# Side-chain replacements in a minibinder for a PIN family toxin

The target was a PIN family protein from Pseudomonadota, the toxin component of a toxin-antitoxin system.

Target sequence: MRLVLDTNTVISGLLWGGPSGQLIDAAETQGIELACSTALLAELEGVLSRPKFARQLVRRGLRAADLFDGYAALAVHVIPAETQRVCRDPDDDHVLACALAARADAVVSGDDDLLTLGSHQGIPILTAAQALKKLRSGA

Starting minibinder: ERRRFDELEAQYKVMLRIYIRMRKRLRRLFRQQDGGGEESGESYKRLLRLFKRLEKRLREFVRRFEEAAR

Modelled complex:
């Protein structure tokens, strides 16, 4: 099973765990594959570098570069074709383009715009909790 | 056509940058592990597994890059 996680889902899993963190743990044990692209990695690096997150990371004894490098090393890197304009936020279109290029089984997001879309070209869009349930149920 | 080659090259450069940083981190943790820390040993083993995955992907990218250049 191959998933594409949007940037907020990756950050949630790296910093706070929960269902997003369990998906990332499953990828470390080779139960699933996570896919990313240069655009998604650039977004992740940018958000992790923001002063608000930098202060939280220092308080926890974490470094943004270590989290970024760990995730980038874990995920499979794909090169999307041209991005179709589907969402109001161009960053959301990057997630969909990555999922198509990866031939992902799902996009994982908590973003209402993506979740309202429901699916994109046959690729379902799930919350982290929904994706985790599918992994554990074998559905 | 040339955009695809440029994008492959950009992805390779990103992965190489990460590879270099992880290698530096592995060397630092390895020295700390020789200092006798059990917690450092688990961190080192986890980072080494991730580093080996990245190294394998870099080899695959080099092969694909050479094919695209022909």
């Amino acid at each position: 099973m191959r998933l594409v996680l949007d940037t907020n889902t990756v950050i949630s899993g790296l910093l706070w765990g929960g269902p997003s963190g369990q998906l990332i743990d499953a990828a470390e044990t080779q139960g699933i594959e996570l896919a990313c692209s240069t655009a998604l990695l650039a977004e992740l690096e940018g958000v992790l570098s923001r002063p608000k997150f930098a202060r939280q990371l220092v308080r926890r004894g974490l470094r943004a570069a270590d989290l970024f490098d760990g995730y980038a090393a874990l995920a499979v890197h794909v090169i999307p074709a041209e991005t179709q304009r589907v969402c109001r936020d161009p960053d959301d279109d990057h997630v969909l383009a990555c999922a198509l290029a990866a031939r992902a089984d799902a996009v994982v997001s908590g973003d209402d715009d993506l979740l309202t879309l429901g699916s994109h070209q046959g690729i379902p869009i799930l919350t982290a909790a929904q994706a985790l349930k599918k992994l554990r149920s074998g559905a | 056509e040339r955009r695809r080659f440029d994008e492959l090259e950009a992805q390779y450069k990103v992965m190489l940058r990460i590879y270099i940083r992880m290698r530096k981190r592995l060397r630092r943790l390895f020295r700390q592990q020789d200092g006798g820390g059990e917690e450092s040993g688990e961190s080192y083993k986890r980072l080494l597994r991730l580093f080996k995955r990245l190294e394998k992907r870099l080899r695959e990218f080099v092969r694909r890059f050479e094919e695209a250049a022909r």

All structures and effects on binding described here came from computer prediction, not from experiments.

## The binder's two helices

The first variant, R25->E + L54->Q, ranked lower than its parent, the starting design. It reversed a charge on binder helix 1 and made a hydrophobic position on helix 2 polar. Neither design had a reliable pose, so contacts could not explain the difference.

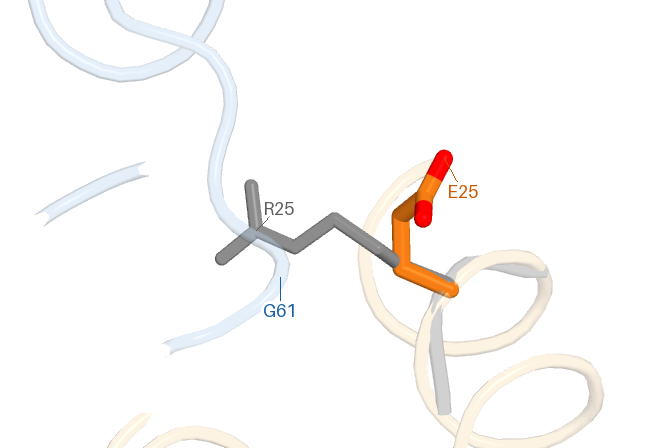
R25->E near target G61, with the old binder laid onto the new pose, the old side chain gray, the new one orange and target residues blue. The close-ups each come from a single predicted structure, whose polar contacts are dashed; the text follows the consensus of the predictions, so the two can differ.

R3->H + M22->G, both on helix 1, was disfavored by the calculation. Glycine tends to destabilize helices, which may have contributed, but the pose remained uncertain.

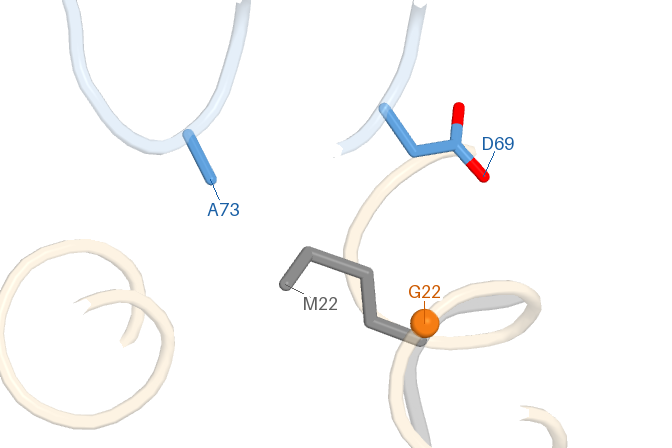
M22->G with target D69 and A73.

R17->Y + I18->R + R57->G came out behind in the prediction. It shifted a positive charge along helix 1 and put glycine into helix 2, again without a dependable pose to interpret.

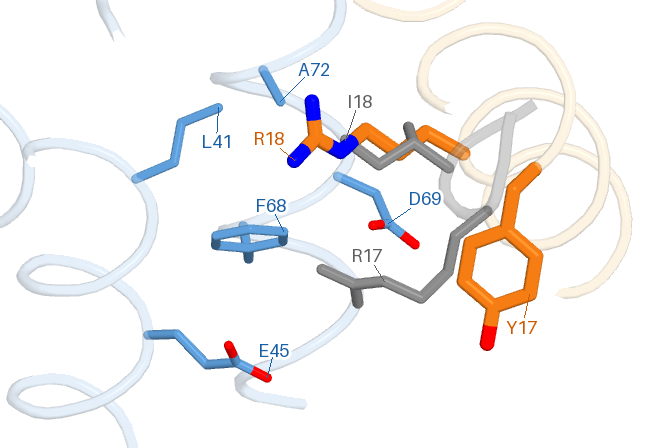
I18->R and R17->Y with target L41, E45, F68, D69 and A72.

R4->Y + I18->V ranked far higher and became the parent. A confident pose emerged, with binder Y4 against target I79 and binder V18 nestled against target F68, D69 and A72. An aromatic ring plausibly suited the hydrophobic isoleucine, and valine the compact patch, though their contributions could not be separated.

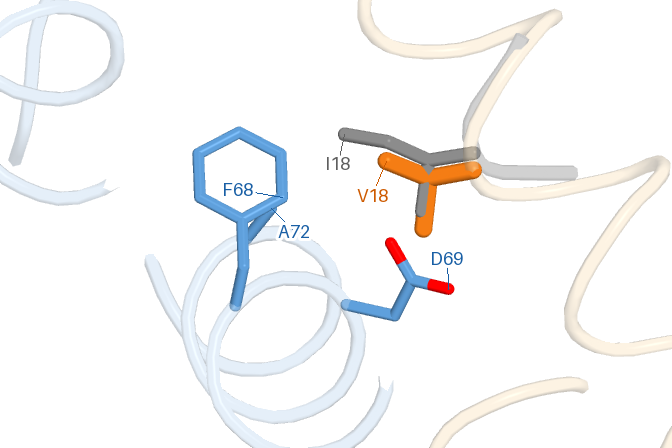
I18->V with target F68, D69 and A72.

## The middle of the interface

R17->E + R21->Y was strongly disfavored by the calculation. In the parent, binder R17 formed a salt bridge with target E45, while R21 lay against target D69 and paired with its charge. The variant had no trustworthy pose, probably because it faced these acids with a negative and a neutral side chain.

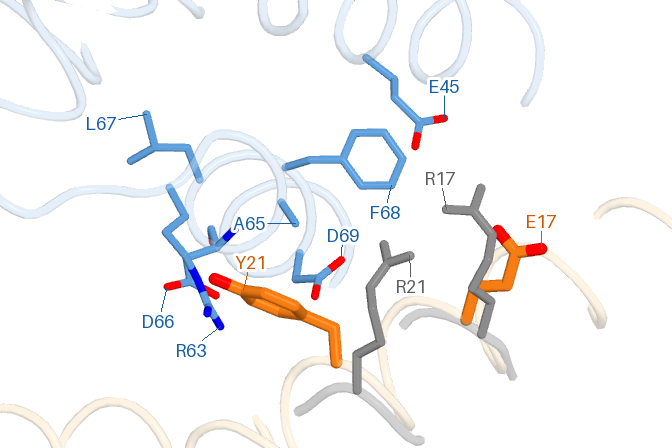
R21->Y and R17->E laid onto the parent's pose, with target E45, F68 and D69.

V18->H + R25->K + R53->Y fell far behind in the prediction, and the pose became uncertain. Histidine may have been too large and polar for V18's patch. Binder R25 had made a salt bridge with target D66, and R53 had touched target E28 and hydrogen-bonded to the backbone of A27. Any of the replacements could have been responsible.

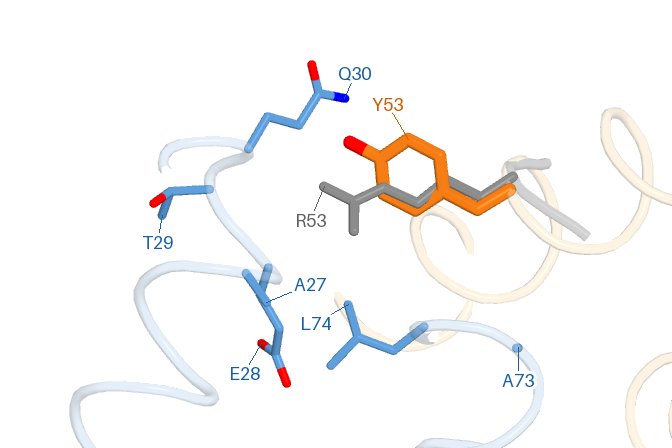
R53->Y laid onto the parent's pose, with target A27, E28, A73 and L74.

R17->K + R57->H was predicted to be harmless but no improvement, so the parent stayed. Lysine preserved the salt bridge to target E45, suggesting that either positive side chain could serve. Binder R57 had touched target V76 and hydrogen-bonded to the backbone of A73, L74 and A75. Histidine kept only the A75 bond, while binder R53 gained contact with target L74.

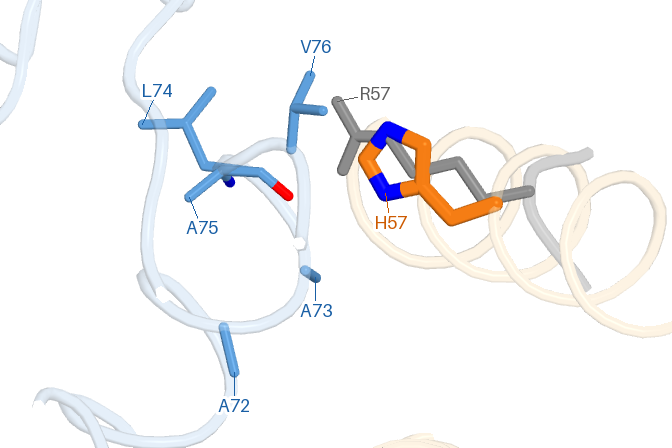
R57->H with target A73, L74, A75 and V76.

For R21->M + R28->L, the prediction was of severe harm. Leucine removed binder R28's positive charge from beside target R63, which should have eased repulsion, yet no reliable pose remained. Loss of the salt bridge between binder R21 and target D69 was the likelier cause.

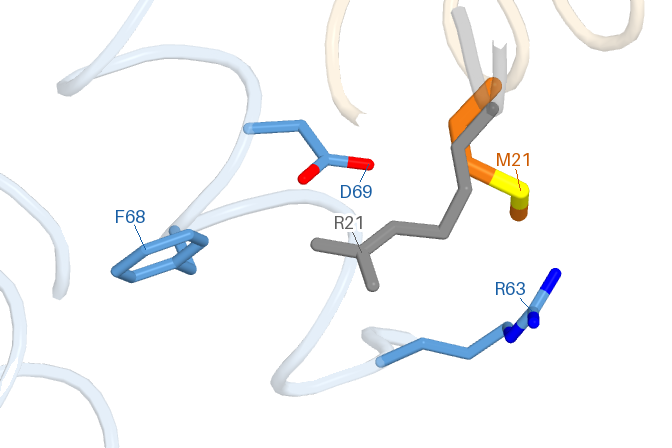
R21->M with target R63, F68 and D69.

R17->E + V18->A ranked lower. Binder E17 made no lasting contact, as expected of an acid facing target E45. The smaller A18 still touched target D69 but no longer reached F68 or A72. New contacts from binder V14 to target F68 and binder R53 to target L74 apparently did not compensate.

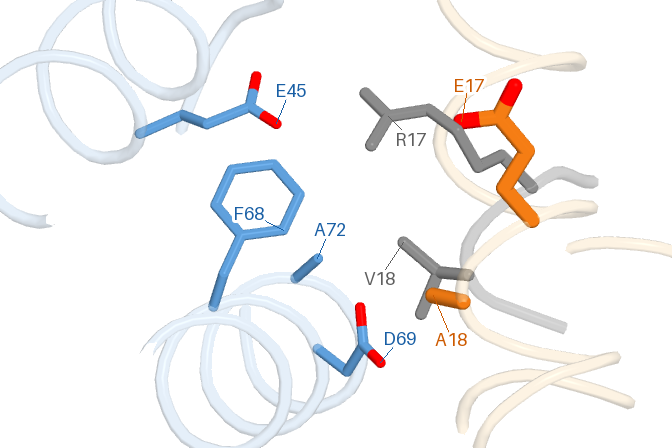
V18->A and R17->E with target E45, F68, D69 and A72.

## The target's stretch from A73 to E82

The calculation disfavored L50->M + R57->K. Lysine retained arginine's hydrogen bonds to the target backbone but lost contact with V76. Binder M50 rested on target G70 where leucine had rested on L74, and binder R53 lost its bond to target A27. Poorer hydrophobic packing may explain the decline.

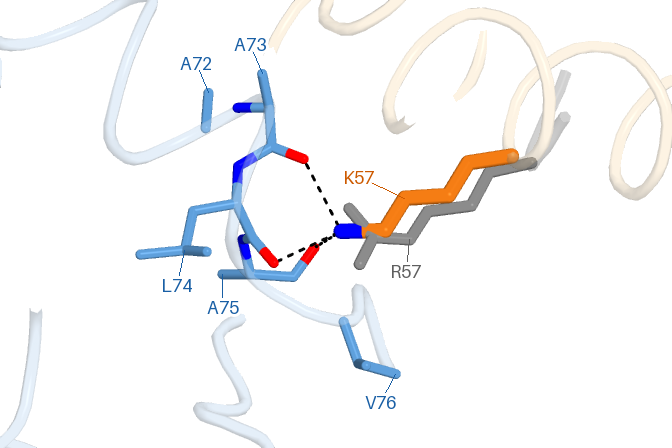
R57->K with target A73, L74, A75 and V76.

R3->L + R57->Y ranked level with the parent and was not kept. Binder R3's salt bridge to target E82 disappeared, as did the backbone bonds from binder R57 and R53, and neither new side chain held a stable contact. Binder M15 gained packing on target A72. The lost interactions thus seemed dispensable, or were offset in ways the contacts did not fully explain.

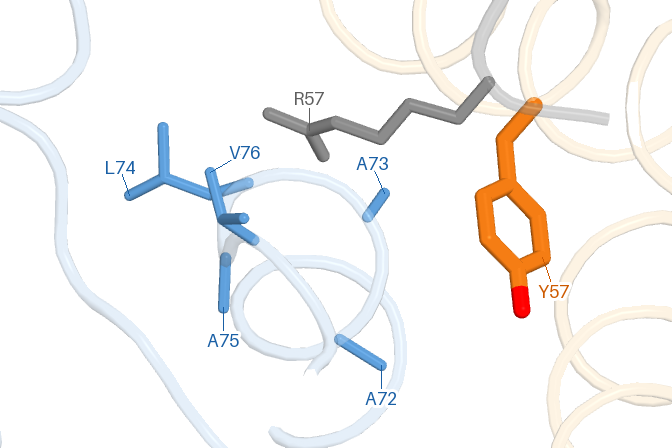
R57->Y with target A73, L74, A75 and V76.

R3->Y + E7->Q came out ahead in the prediction and became the parent. Binder Y3 gave up the salt bridge to target E82, but lay against A81 and E82 and hydrogen-bonded to the backbone of P80. Binder Q7 kept glutamate's packing on target I79 and added a hydrogen bond to T38. Both new side chains could combine packing with hydrogen bonding, a plausible advantage here.

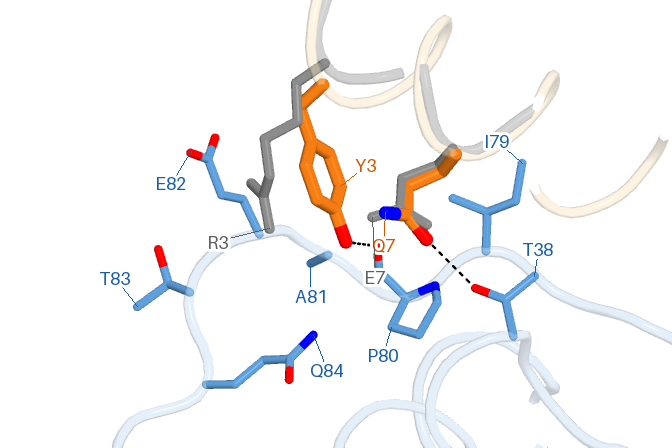
R3->Y and E7->Q with target T38, I79, P80, A81 and E82.

Q11->T + K56->R + R57->Q was favored by the calculation and carried forward in turn. Binder position 11 still packed on target H77, and position 56 still had no persistent contact. At 57, the bonds to the target backbone moved from A73 and A75 to A75 and H77, a pattern suited to an amide that can both donate and accept. Binder R53 also bonded to the backbone of target L74, and binder F61 settled against target H77 and I79. The gain may have come from this closer fit of helix 2, but no replacement was tested alone.

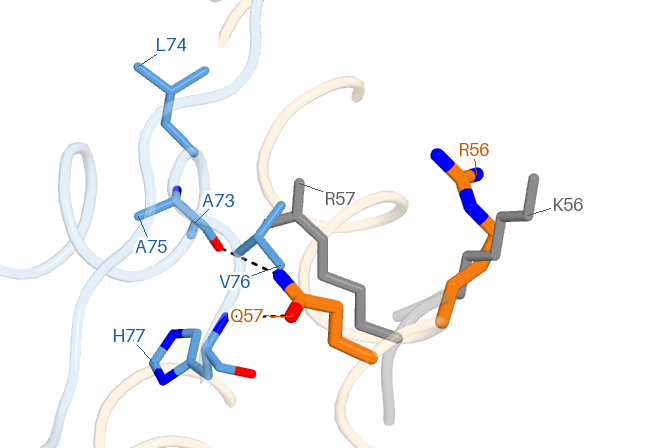
R57->Q and K56->R with target A73, L74, A75, V76 and H77.

## Around the rim of the interface

R28->E + Q33->M was predicted to be neutral, leaving the parent in place. Binder E28 turned the like-charge encounter with target R63 into a salt bridge, while position 33 remained without a steady contact. However, binder R25 now lay close to target R63 and lost its packing on D66, perhaps cancelling the benefit.

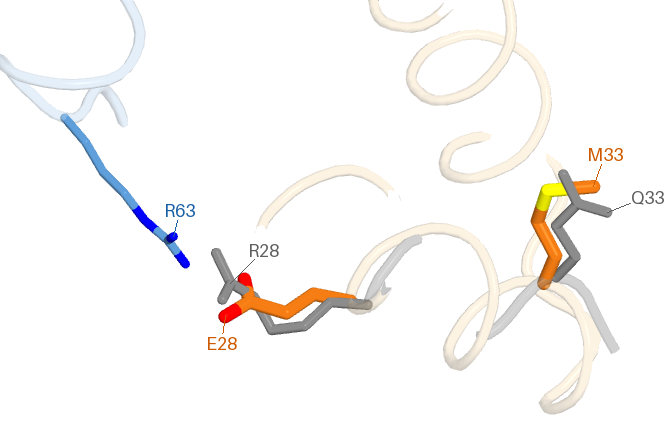
R28->E and Q33->M with target R63.

A10->E + Q57->N was predicted to be harmful. Binder position 10 only grazed target T38, before and after. Asparagine, a carbon shorter than glutamine, kept the backbone bond to target A75 but lost that to H77, and binder Y3 lost its bond to target P80. Shorter reach may have contributed, though the added negative charge could not be excluded.

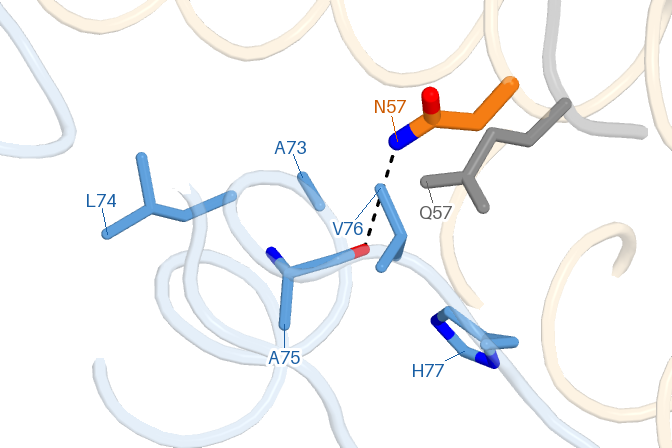
Q57->N with target A75 and H77.

Q7->F + L50->N ranked far lower. Phenylalanine packed on target I79 and A81 but could not hydrogen-bond to T38, and it may have crowded binder Y3, which lost its hold on target P80 and E82. On helix 2, polar N50 gave up leucine's packing on target L74 and merely brushed A73, while binder R53 lost its bond to L74.

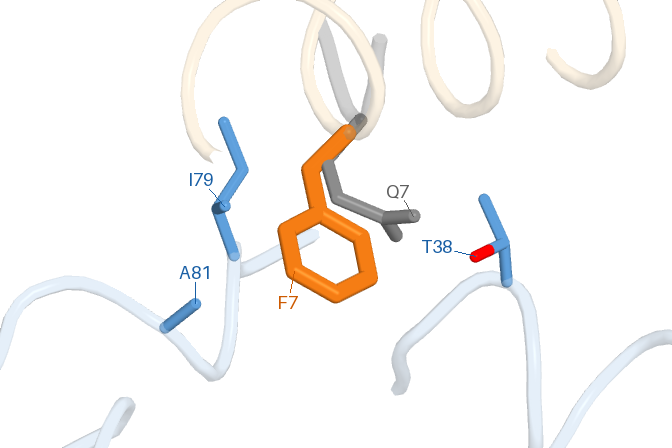
Q7->F with target T38, I79 and A81.

R25->N + Q57->V came out far behind in the prediction. Short, neutral N25 scarcely reached target R63 and D66, forfeiting the D66 salt bridge. Valine's side chain could not hydrogen-bond and made no lasting contact. Binder T11 gained a bond to target T38 and binder V14 touched target F68, evidently too little to make up the loss.

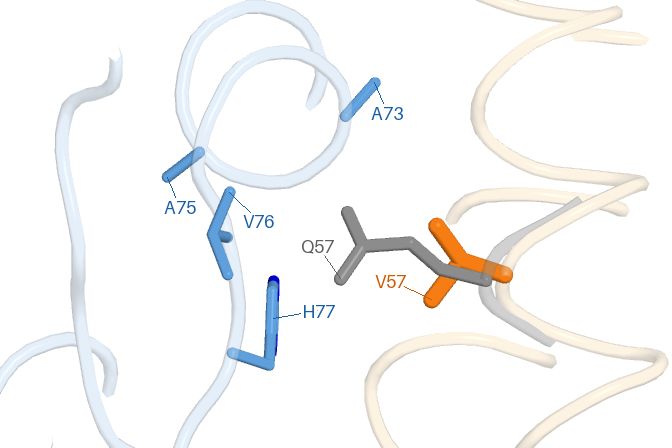
Q57->V with target A73, A75, V76 and H77.

## The whole interface

The best design combined R3->Y + R4->Y + E7->Q + Q11->T + I18->V + K56->R + R57->Q. It ranked far higher than the start and had a confidently predicted interface.

Final minibinder: ERYYFDQLEATYKVMLRVYIRMRKRLRRLFRQQDGGGEESGESYKRLLRLFKRLERQLREFVRRFEEAAR

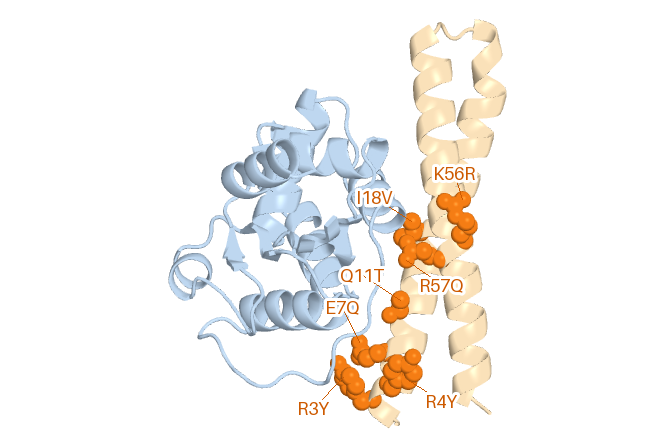
The final complex, with the target pale blue, the binder pale orange and side chains that differ from the start as orange spheres.

The predictions favored positive side chains on binder helix 1 facing the target's acids: arginine or lysine at 17 for E45, and arginine at 21 for D69 and at 25 for D66. Between these, they favored a compact hydrophobic valine at 18 against target F68, D69 and A72.

At the start of helix 1, the preferred design had tyrosine at 3 along target P80 to E82, tyrosine at 4 on I79, and glutamine at 7 reaching T38. On helix 2, it had leucine at 50 and arginine at 53 against target L74, and glutamine at 57 bonded to the backbone of A75 and H77, although 57 tolerated some other residues. Binder L8, T11, M15, M22, L54 and F61 supplied further packing, and R46 paired with target E28.

Since replacements always came in groups, the warnings are inferences. The predictions argued against an acid at binder position 17, loss of positive charge at 21 or 25, a polar or very small residue at 18, phenylalanine at 7, and replacing L50. Pairing position 28 with target R63 brought no net predicted gain.